# Shaping an antibody against a cupin domain

The target is a cupin type-2 domain-containing protein from Bacillota. Its binding site combines a patch of strands with the surrounding loops and the C-terminal tail, and the binder is an antibody Fv. All structures and outcomes here come from computer prediction, and none has been measured.

Target sequence: MQVQLIRPPKPAADGVSAEMIHNCQDMQVVLIQLSPGGALPVSTSSSSVSLQVVSGRCELVAGAEWVEARAGTMWFYPPGEPFGVRATDEPATVLATYAPRP

Starting design: VH: EVQLVESGGGLVQPGGSLRLSCAASGFTIDDYSIHWVRQAPGKGLEWVASINPGGDRTSYADSVKGRFTISADTSKNTAYLQMNSLRAEDTAVYYCARESRLYTDDGIAFGIGYWGQGTLVTVSS VL: DIQMTQSPSSLSASVGDRVTITCRASQSFSGDVAWYQQKPGSAPSLLIYSDSYLYSGVPSRFSGSRSGTDFTLTISSLQPEDFATYYCQQFGSSSLVTFGQGTKVEIK

This is the structural model for those sequences.
């Protein structure tokens, strides 16, 4: 068993930062920090992806649209479905989980 | 242009202390993981320590745990390795390195793509 | 801790040879692997990350693959500039980093 404390850290100065906090064959977990206007590029995956908003407010890709999400929101994307996250006027912390590891 | 410049290496006696500096330019040090990796003369690469984006998590190799401390000073855009209770086996070239990210079509790839030129630490009586 | 064991420790090869270097993780739940090249007197250079993605500027003769806990770096046709030491490296859980012990590729 491994324990990770996720804190709302400082927003990335360059728009986005990413930290791999767990990585094994069955899953990869990446912690993403967004400053206002920052974004994770829209992408797909061969794995299932979840995006969980840990703190702040952002927008997530939902098909052809960007939909507002706040702390506590969790979204699930099947393999091949486009996903992405962008901050607007405030910072956000997002936890991305890939299962299995891509 | 991304650059990392190590400094602070030198000759030190066993049991002594030394602080290495890693001056970063071309990027904000707080946005990336920073690693210290060492290489003893004629030997392979050995990871020493890491500090995460934001600086709130650090990790250490078992061989240095309790003796070395990694830190970063965002105002100076510089990372540090404080080395205490030095031993002869700590003799090495110490590299400071920054993670690289690739936002792939299938996840985020992480590697260590930016390296300084190294600073030599010699621990000898 | 996850240990990375490279094989062989060294090899001799000629220009044009296909070279394969293997890295094995000590545990079945290991993370993905990056590969580095190091020439004498220089810092390491990243070649491949996430098992198989080439780093920017790396020639296509380099490739990587994974099968379970076995990771392979292949140089399809060895060039004079490829005589170097190669390291695998793994990012584990809890932000741990582990390098293999290295494989020296020498001219035959």
């Amino acid at each position: 068993m491994q324990v990770q404390l996720i804190r709302p850290p400082k927003p990335a100065a360059d728009g986005v930062s990413a930290e791999m906090i767990h990585n094994c064959q069955d899953m990869q977990v990446v912690l993403i920090q967004l400053s206002p206007g920052g974004a994770l590029p829209v992408s797909t995956s061969s794995s299932s992806v979840s995006l969980q908003v840990v703190s702040g407010r952002c927008e997530l890709v939902a098909g052809a649209e960007w939909v507002e999400a706040r702390a506590g929101t969790m979204w699930f994307y099947p393999p091949g479905e486009p996903f992405g996250v962008r901050a607007t006027d405030e910072p956000a912390t997002v936890l991305a989980t890939y299962a299995p590891r891509p | 242009e991304v650059q990392l410049v190590e400094s602070g290496g030198g000759l030190v006696q066993p049991g002594g202390s030394l602080r290495l500096s890693c001056a970063a330019s071309g990027f904000t040090i707080d946005d990336y993981s920073i690693h210290w990796v060492r290489q003893a003369p004629g030997k392979g690469l050995e990871w020493v320590a890491s500090i995460n984006p934001g600086g709130d998590r650090t990790s250490y190799a078992d061989s240095v745990k309790g003796r070395f401390t990694i830190s970063a000073d965002t105002s100076k855009n510089t990372a540090y390795l404080q080395m205490n209770s030095l031993r002869a086996e700590d003799t090495a070239v110490y590299y400071c390195a920054r993670e690289s990210r690739l936002y792939t079509d299938d996840g985020i790839a992480f590697g260590i793509g930016y390296w300084g030129q190294g600073t030599l630490v010699t621990v000898s009586s | 801790d996850i240990q990375m064991t490279q094989s062989p420790s060294s090899l001799s090869a000629s220009v044009g040879d296909r070279v394969t270097i293997t890295c094995r993780a000590s545990q079945s739940f290991s993370g993905d692997v990056a590969w580095y090249q190091q020439k004498p007197g220089s810092a390491p250079s990243l070649l491949i990350y996430s098992d198989s993605y080439l780093y920017s500027g790396v020639p296509s003769r380099f490739s990587g693959s994974r099968s379970g806990t076995d990771f392979t770096l292949t140089i399809s046709s060895l060039q004079p500039e490829d005589f170097a030491t190669y390291y695998c490296q793994q990012f584990g859980s809890s932000s741990l980093v582990t390098f293999g012990q290295g494989t020296k590729v020498e001219i035959k």

Numbering runs sequentially along each chain, not by an antibody scheme. Each design is compared with its parent, the best design so far, and replacements are kept only where stated.

## Heavy CDR3

Heavy Phe110 rests against target Ala18, Glu19, Met20 and Val30. What does F110M do?

Prediction: Computed binding goes down. Methionine keeps only Met20, suggesting that the broad ring covers this strand surface better than a flexible chain.

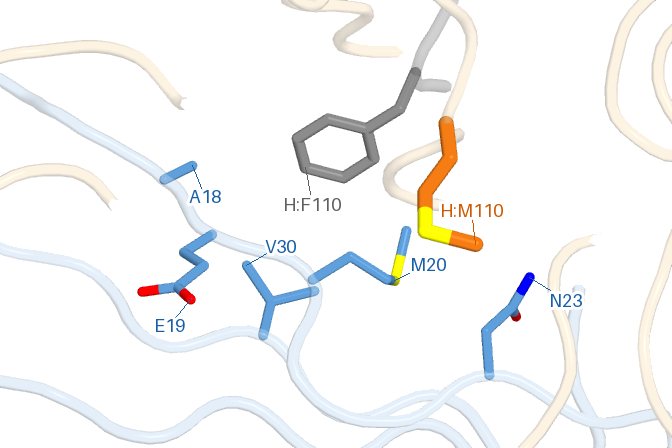
Heavy F110M by target Ala18, Met20 and Val30, with the old side chain gray, the new orange and the target blue. Only one of the repeated predictions is pictured each time, with dashes for its possible hydrogen bonds; a bond that most other predictions lack is treated as absent in the text.

Heavy Arg101 lies along target Ser17 and Ala18, hydrogen bonding to the Ala18 backbone. How does R101K fare?

Prediction: The score hardly moves. Lysine only grazes Ala18, so the arginine's hydrogen bond seems dispensable.

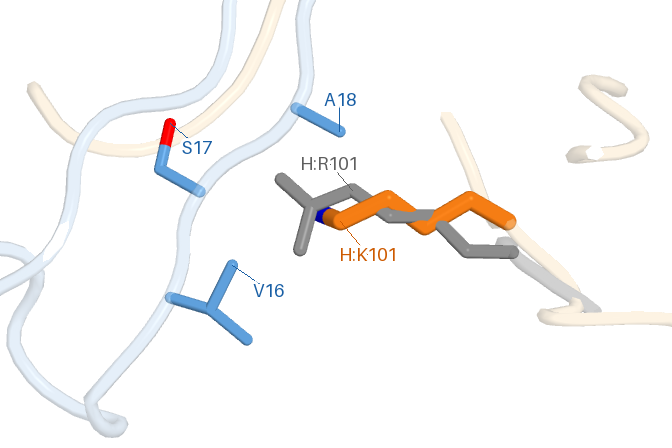
Heavy R101K by target Val16, Ser17 and Ala18.

In the heavy chain, Thr104 makes a backbone hydrogen bond to target Ser43, and Ile108 skims target Ala18, Val30 and Leu40. What follows from T104V with I108P?

Prediction: The pair is expected to hurt. Proline settles against those residues, but the Ser43 bond goes, as does one from heavy Asp106 to target Ser46. The loop may be reshaped, with either replacement responsible.

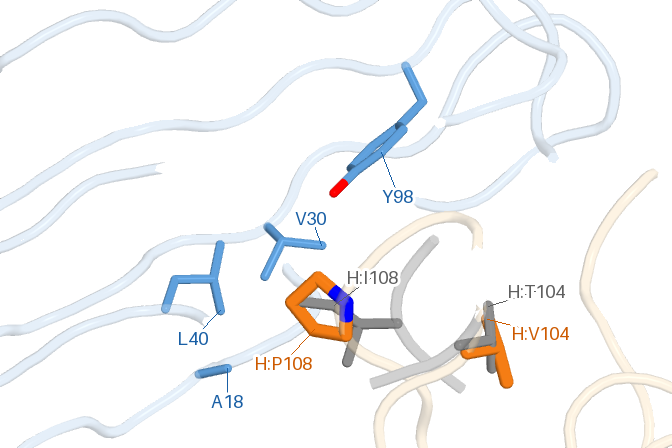
Heavy I108P and T104V with target Ala18, Val30, Leu40 and Tyr98.

## The light-chain loops and heavy position 101

Light Asp32, in CDR1, hydrogen bonds to target Asn23 and touches target Arg101. What happens with D32S?

Prediction: This design is superior by the score and becomes the parent. Serine hydrogen bonds to both residues, while light Gly92 and Ser94 gain bonds to target Asn23 and Glu19. A smaller polar group may let the light chain sit closer.

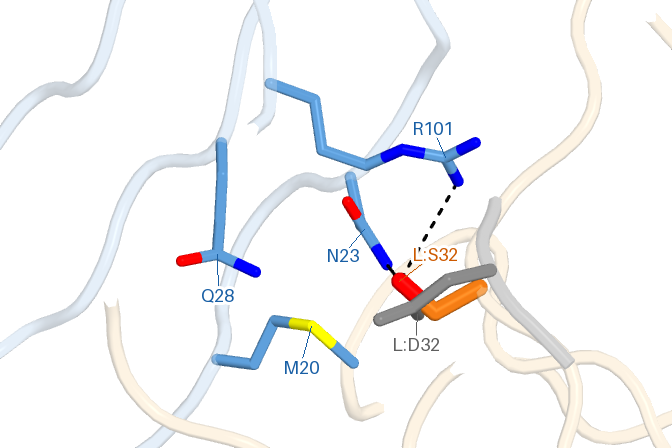
Light D32S by target Met20, Asn23 and Arg101.

Light Tyr53, in CDR2, has no lasting contact with the target. What does Y53K change?

Prediction: Computed binding stays about level. Lysine makes no lasting contact either, which probably explains the tolerance.

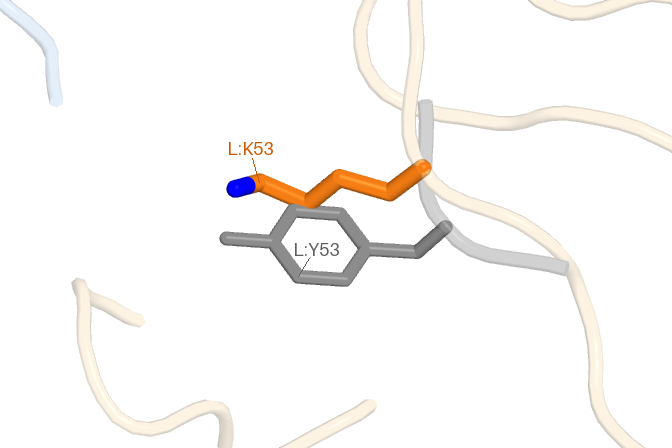
Light Y53K, with no target residue near enough to draw.

Heavy Arg101 lines target Ser17 and Ala18, and light Ser32 bonds to target Asn23 and Arg101. What about heavy R101G with light S32P?

Prediction: This design scores far below the parent. Glycine loses hold of the strand, and proline touches target Met20, Asn23 and Arg101 without serine's hydrogen bonds. Either loss could matter.

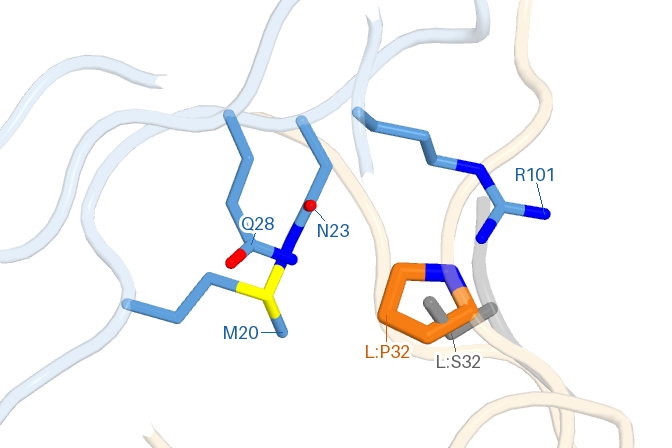
Light S32P by target Met20, Asn23 and Arg101.

The backbone of light Ser30, in CDR1, hydrogen bonds to target Arg101. How does S30L compare?

Prediction: It is inferior by the score. Leucine merely brushes target Asn23 through Gln25 and Arg101, and the bond disappears, along with those from light Gly92 and Ser94. Hydrophobic bulk seems ill suited to this polar edge.

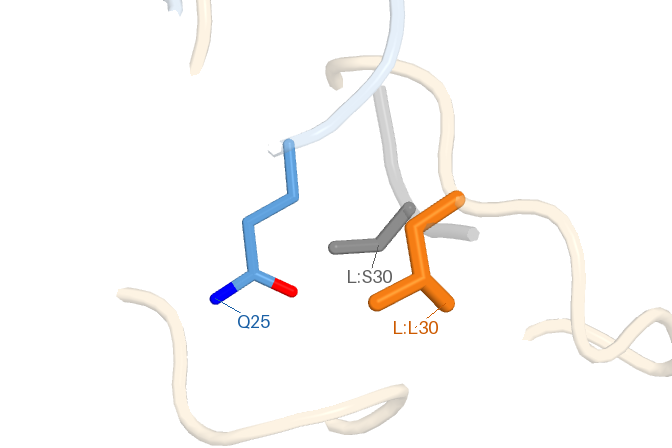
Light S30L by target Gln25.

Heavy Arg101 still meets target Ser17 and Ala18. What comes of R101W?

Prediction: The replacement is predicted to strengthen binding and joins the parent. Tryptophan covers the same residues without the backbone bond, and heavy Asp31 gains a bond to target Ser17. A broad, flat ring plausibly suits a strand bearing such small side chains.

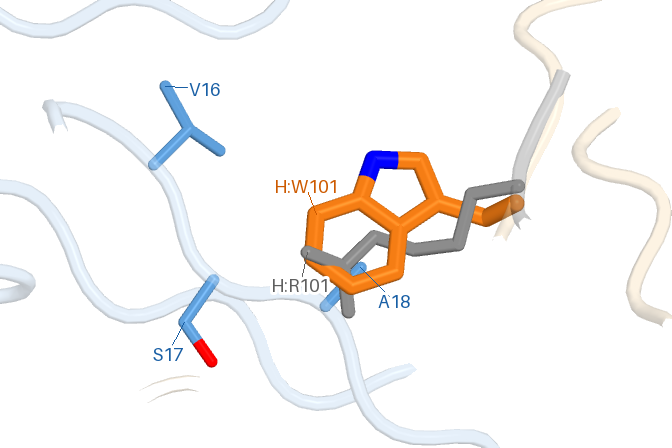
Heavy R101W by target Val16, Ser17 and Ala18.

## The rim and the central strand

Heavy Thr28, in CDR1, touches target Ala13 and bonds to Asp14, while light Ser93, in CDR3, shares a backbone bond with target Asn23. What do heavy T28H and light S93N do together?

Prediction: The design roughly ties with its parent. Histidine preserves threonine's contacts, and asparagine trades Asn23 for target Gln2, perhaps an even exchange.

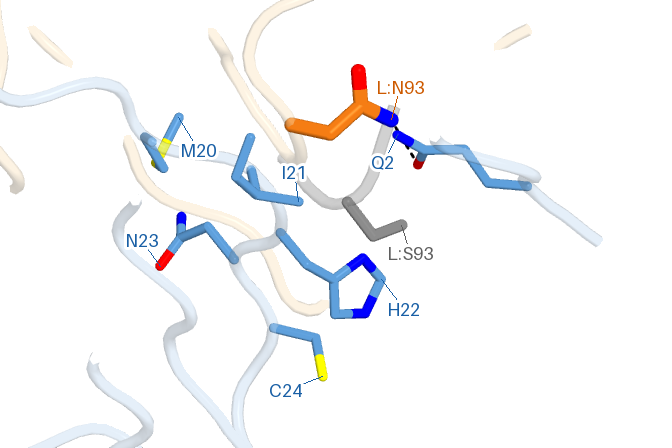
Light S93N by target Gln2 and Asn23.

Heavy Trp101 covers target Ser17 and Ala18. What is the effect of W101L?

Prediction: Computed binding falls. Leucine retains only Ala18, and heavy Ile108 loses target Gln28 and Val30. The smaller side chain may support the loop less well.

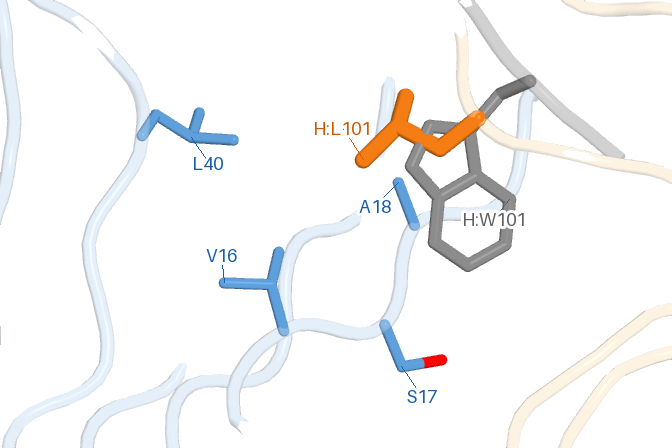
Heavy W101L by target Ser17, Ala18 and Leu40.

From the same tryptophan over target Ser17 and Ala18, how does heavy W101I fare?

Prediction: It scores below the parent. Isoleucine reaches both residues, yet heavy Ile108 again loses target Val30, and light Ser32 loses its bond to target Asn23. Hydrophobicity alone apparently cannot stand in for the ring's size and shape.

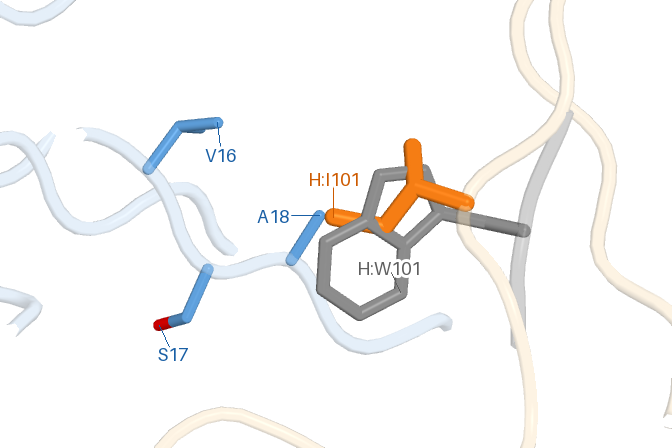
Heavy W101I by target Val16, Ser17 and Ala18.

Heavy Asp30, in CDR1, forms a salt bridge with target Lys10. What does D30N do?

Prediction: Little changes in the score. Neutral asparagine scarcely reaches Lys10, so this bridge probably contributes little.

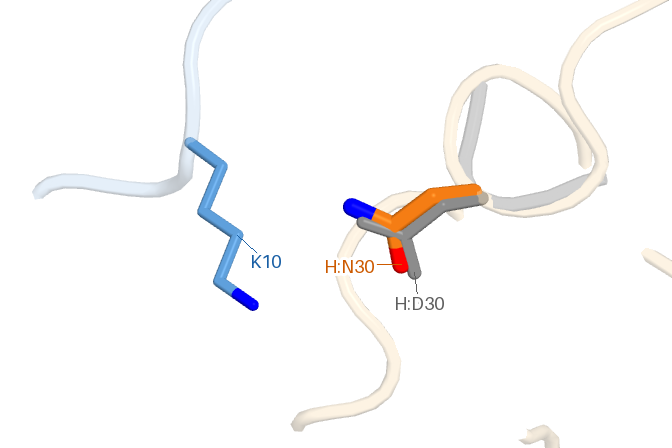
Heavy D30N by target Lys10.

## The loops around the site

Heavy Tyr103, in CDR3, leans on target Leu40 and Pro41. Light Ser30 touches target Cys24 and bonds through its backbone to target Gln25 and Arg101. What follows from heavy Y103H with light S30E?

Prediction: Computed binding goes up, and both replacements are kept. Histidine adds contact with target Ser43. Glutamate bonds to the Gln25 backbone and keeps Cys24 and Arg101, where a nearby positive charge may favor an acid. Neither is tested alone, so the credit cannot be divided.

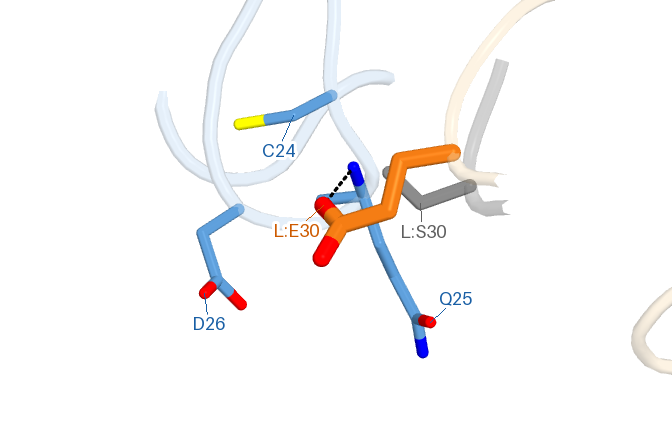
Light S30E by target Cys24, Gln25 and Asp26.

Heavy Phe110 spans target Ala18 through Met20 and Val30, while light Glu30 holds target Cys24, Gln25 and Arg101. What about heavy F110I with light E30Y?

Prediction: The pair is predicted to weaken binding greatly. Isoleucine keeps only Met20, tyrosine makes glancing contacts without hydrogen bonds, and light Phe91 loses target Met20. This echoes heavy F110M and light S30L, so both replacements may contribute.

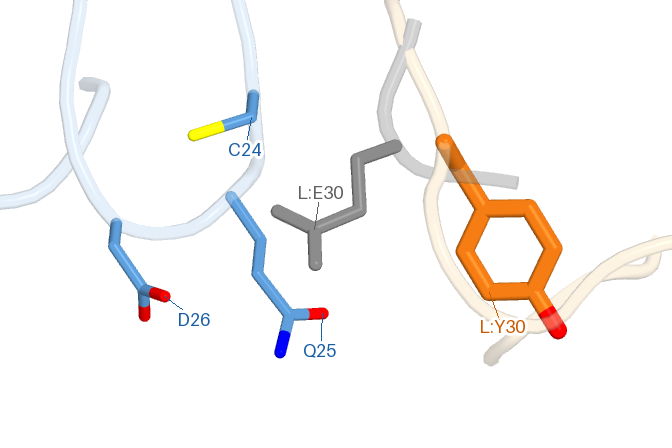
Light E30Y by target Cys24, Gln25 and Asp26.

Heavy Arg57, in CDR2, forms a salt bridge with target Glu19, and light Ser94 now just skims target Gln2. How do heavy R57Q and light S94G compare?

Prediction: They score about level with the parent. Glycine makes no lasting contact, while glutamine touches target Leu5 and bonds to its backbone, possibly offsetting the lost bridge.

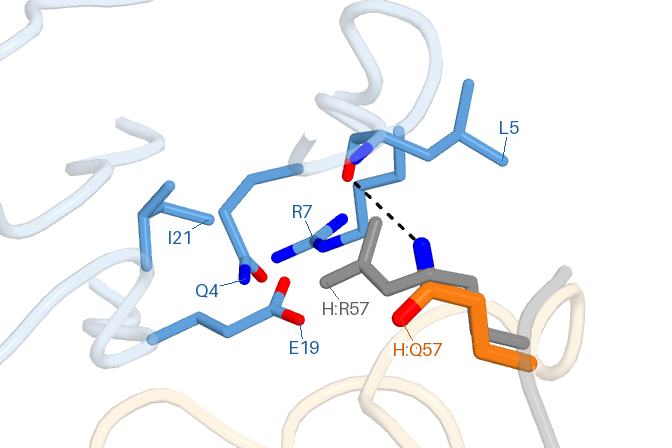
Heavy R57Q by target Leu5, Arg7 and Glu19.

Heavy Asp31 touches target Ala12 and Ala13 and bonds to the backbones of Ala13 and Asp14, close to the latter's negative charge. What does D31Q do?

Prediction: It is expected neither to help nor to hurt. Glutamine removes the like-charge pairing but loses the Asp14 bond, and these effects may cancel.

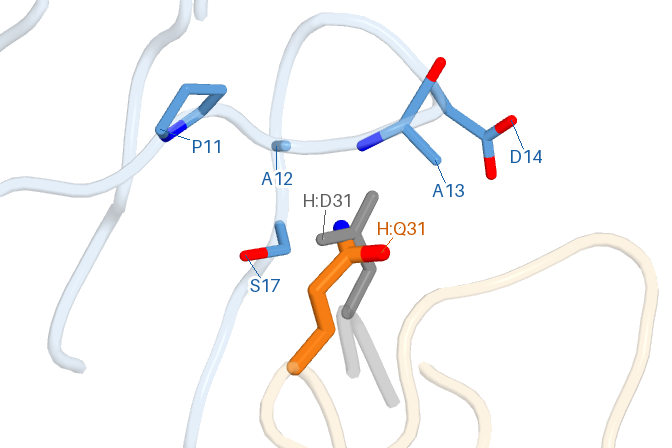
Heavy D31Q by target Ala12, Ala13 and Asp14.

## What this target wants

The best design carries heavy R101W and Y103H with light S30E and D32S. It scores far above the start, and its interface is predicted with confidence.

Final design: VH: EVQLVESGGGLVQPGGSLRLSCAASGFTIDDYSIHWVRQAPGKGLEWVASINPGGDRTSYADSVKGRFTISADTSKNTAYLQMNSLRAEDTAVYYCARESWLHTDDGIAFGIGYWGQGTLVTVSS VL: DIQMTQSPSSLSASVGDRVTITCRASQSFEGSVAWYQQKPGSAPSLLIYSDSYLYSGVPSRFSGSRSGTDFTLTISSLQPEDFATYYCQQFGSSSLVTFGQGTKVEIK

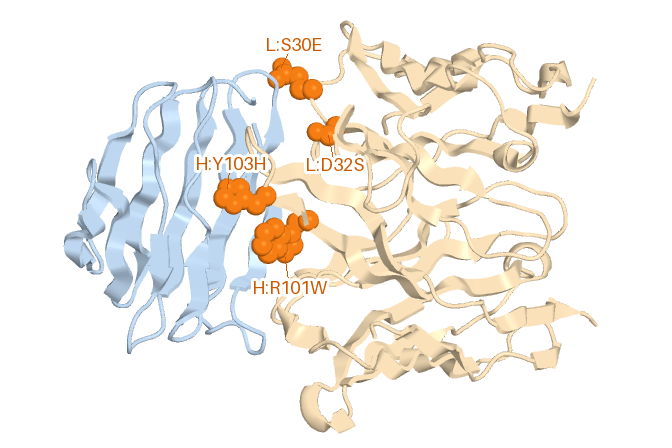
The final complex, with the target pale blue, the binder pale orange and the changed side chains as orange spheres.

The predictions favor broad aromatic rings over the target's central strand: heavy Trp101 across Val16 through Ala18, and heavy Phe110 across Ala18 through Met20 and Val30. Around them, they favor polar groups: a small serine at light 32 facing target Asn23 and, as a pair, glutamate at light 30 by target Gln25 with histidine at heavy 103 by target Leu40 and Ser43. Heavy Asp106 anchors target Ser45 and Ser46 in the model, though it is never replaced.

The tested replacements at heavy 28, 30, 31 and 57 and light 53, 93 and 94 are tolerated without predicted gain. The predictions argue against aliphatic substitutes for the central rings and hydrophobic bulk at light 30. They also caution against proline at heavy 108 or light 32, valine at heavy 104 and glycine at heavy 101, although these appear only in pairs.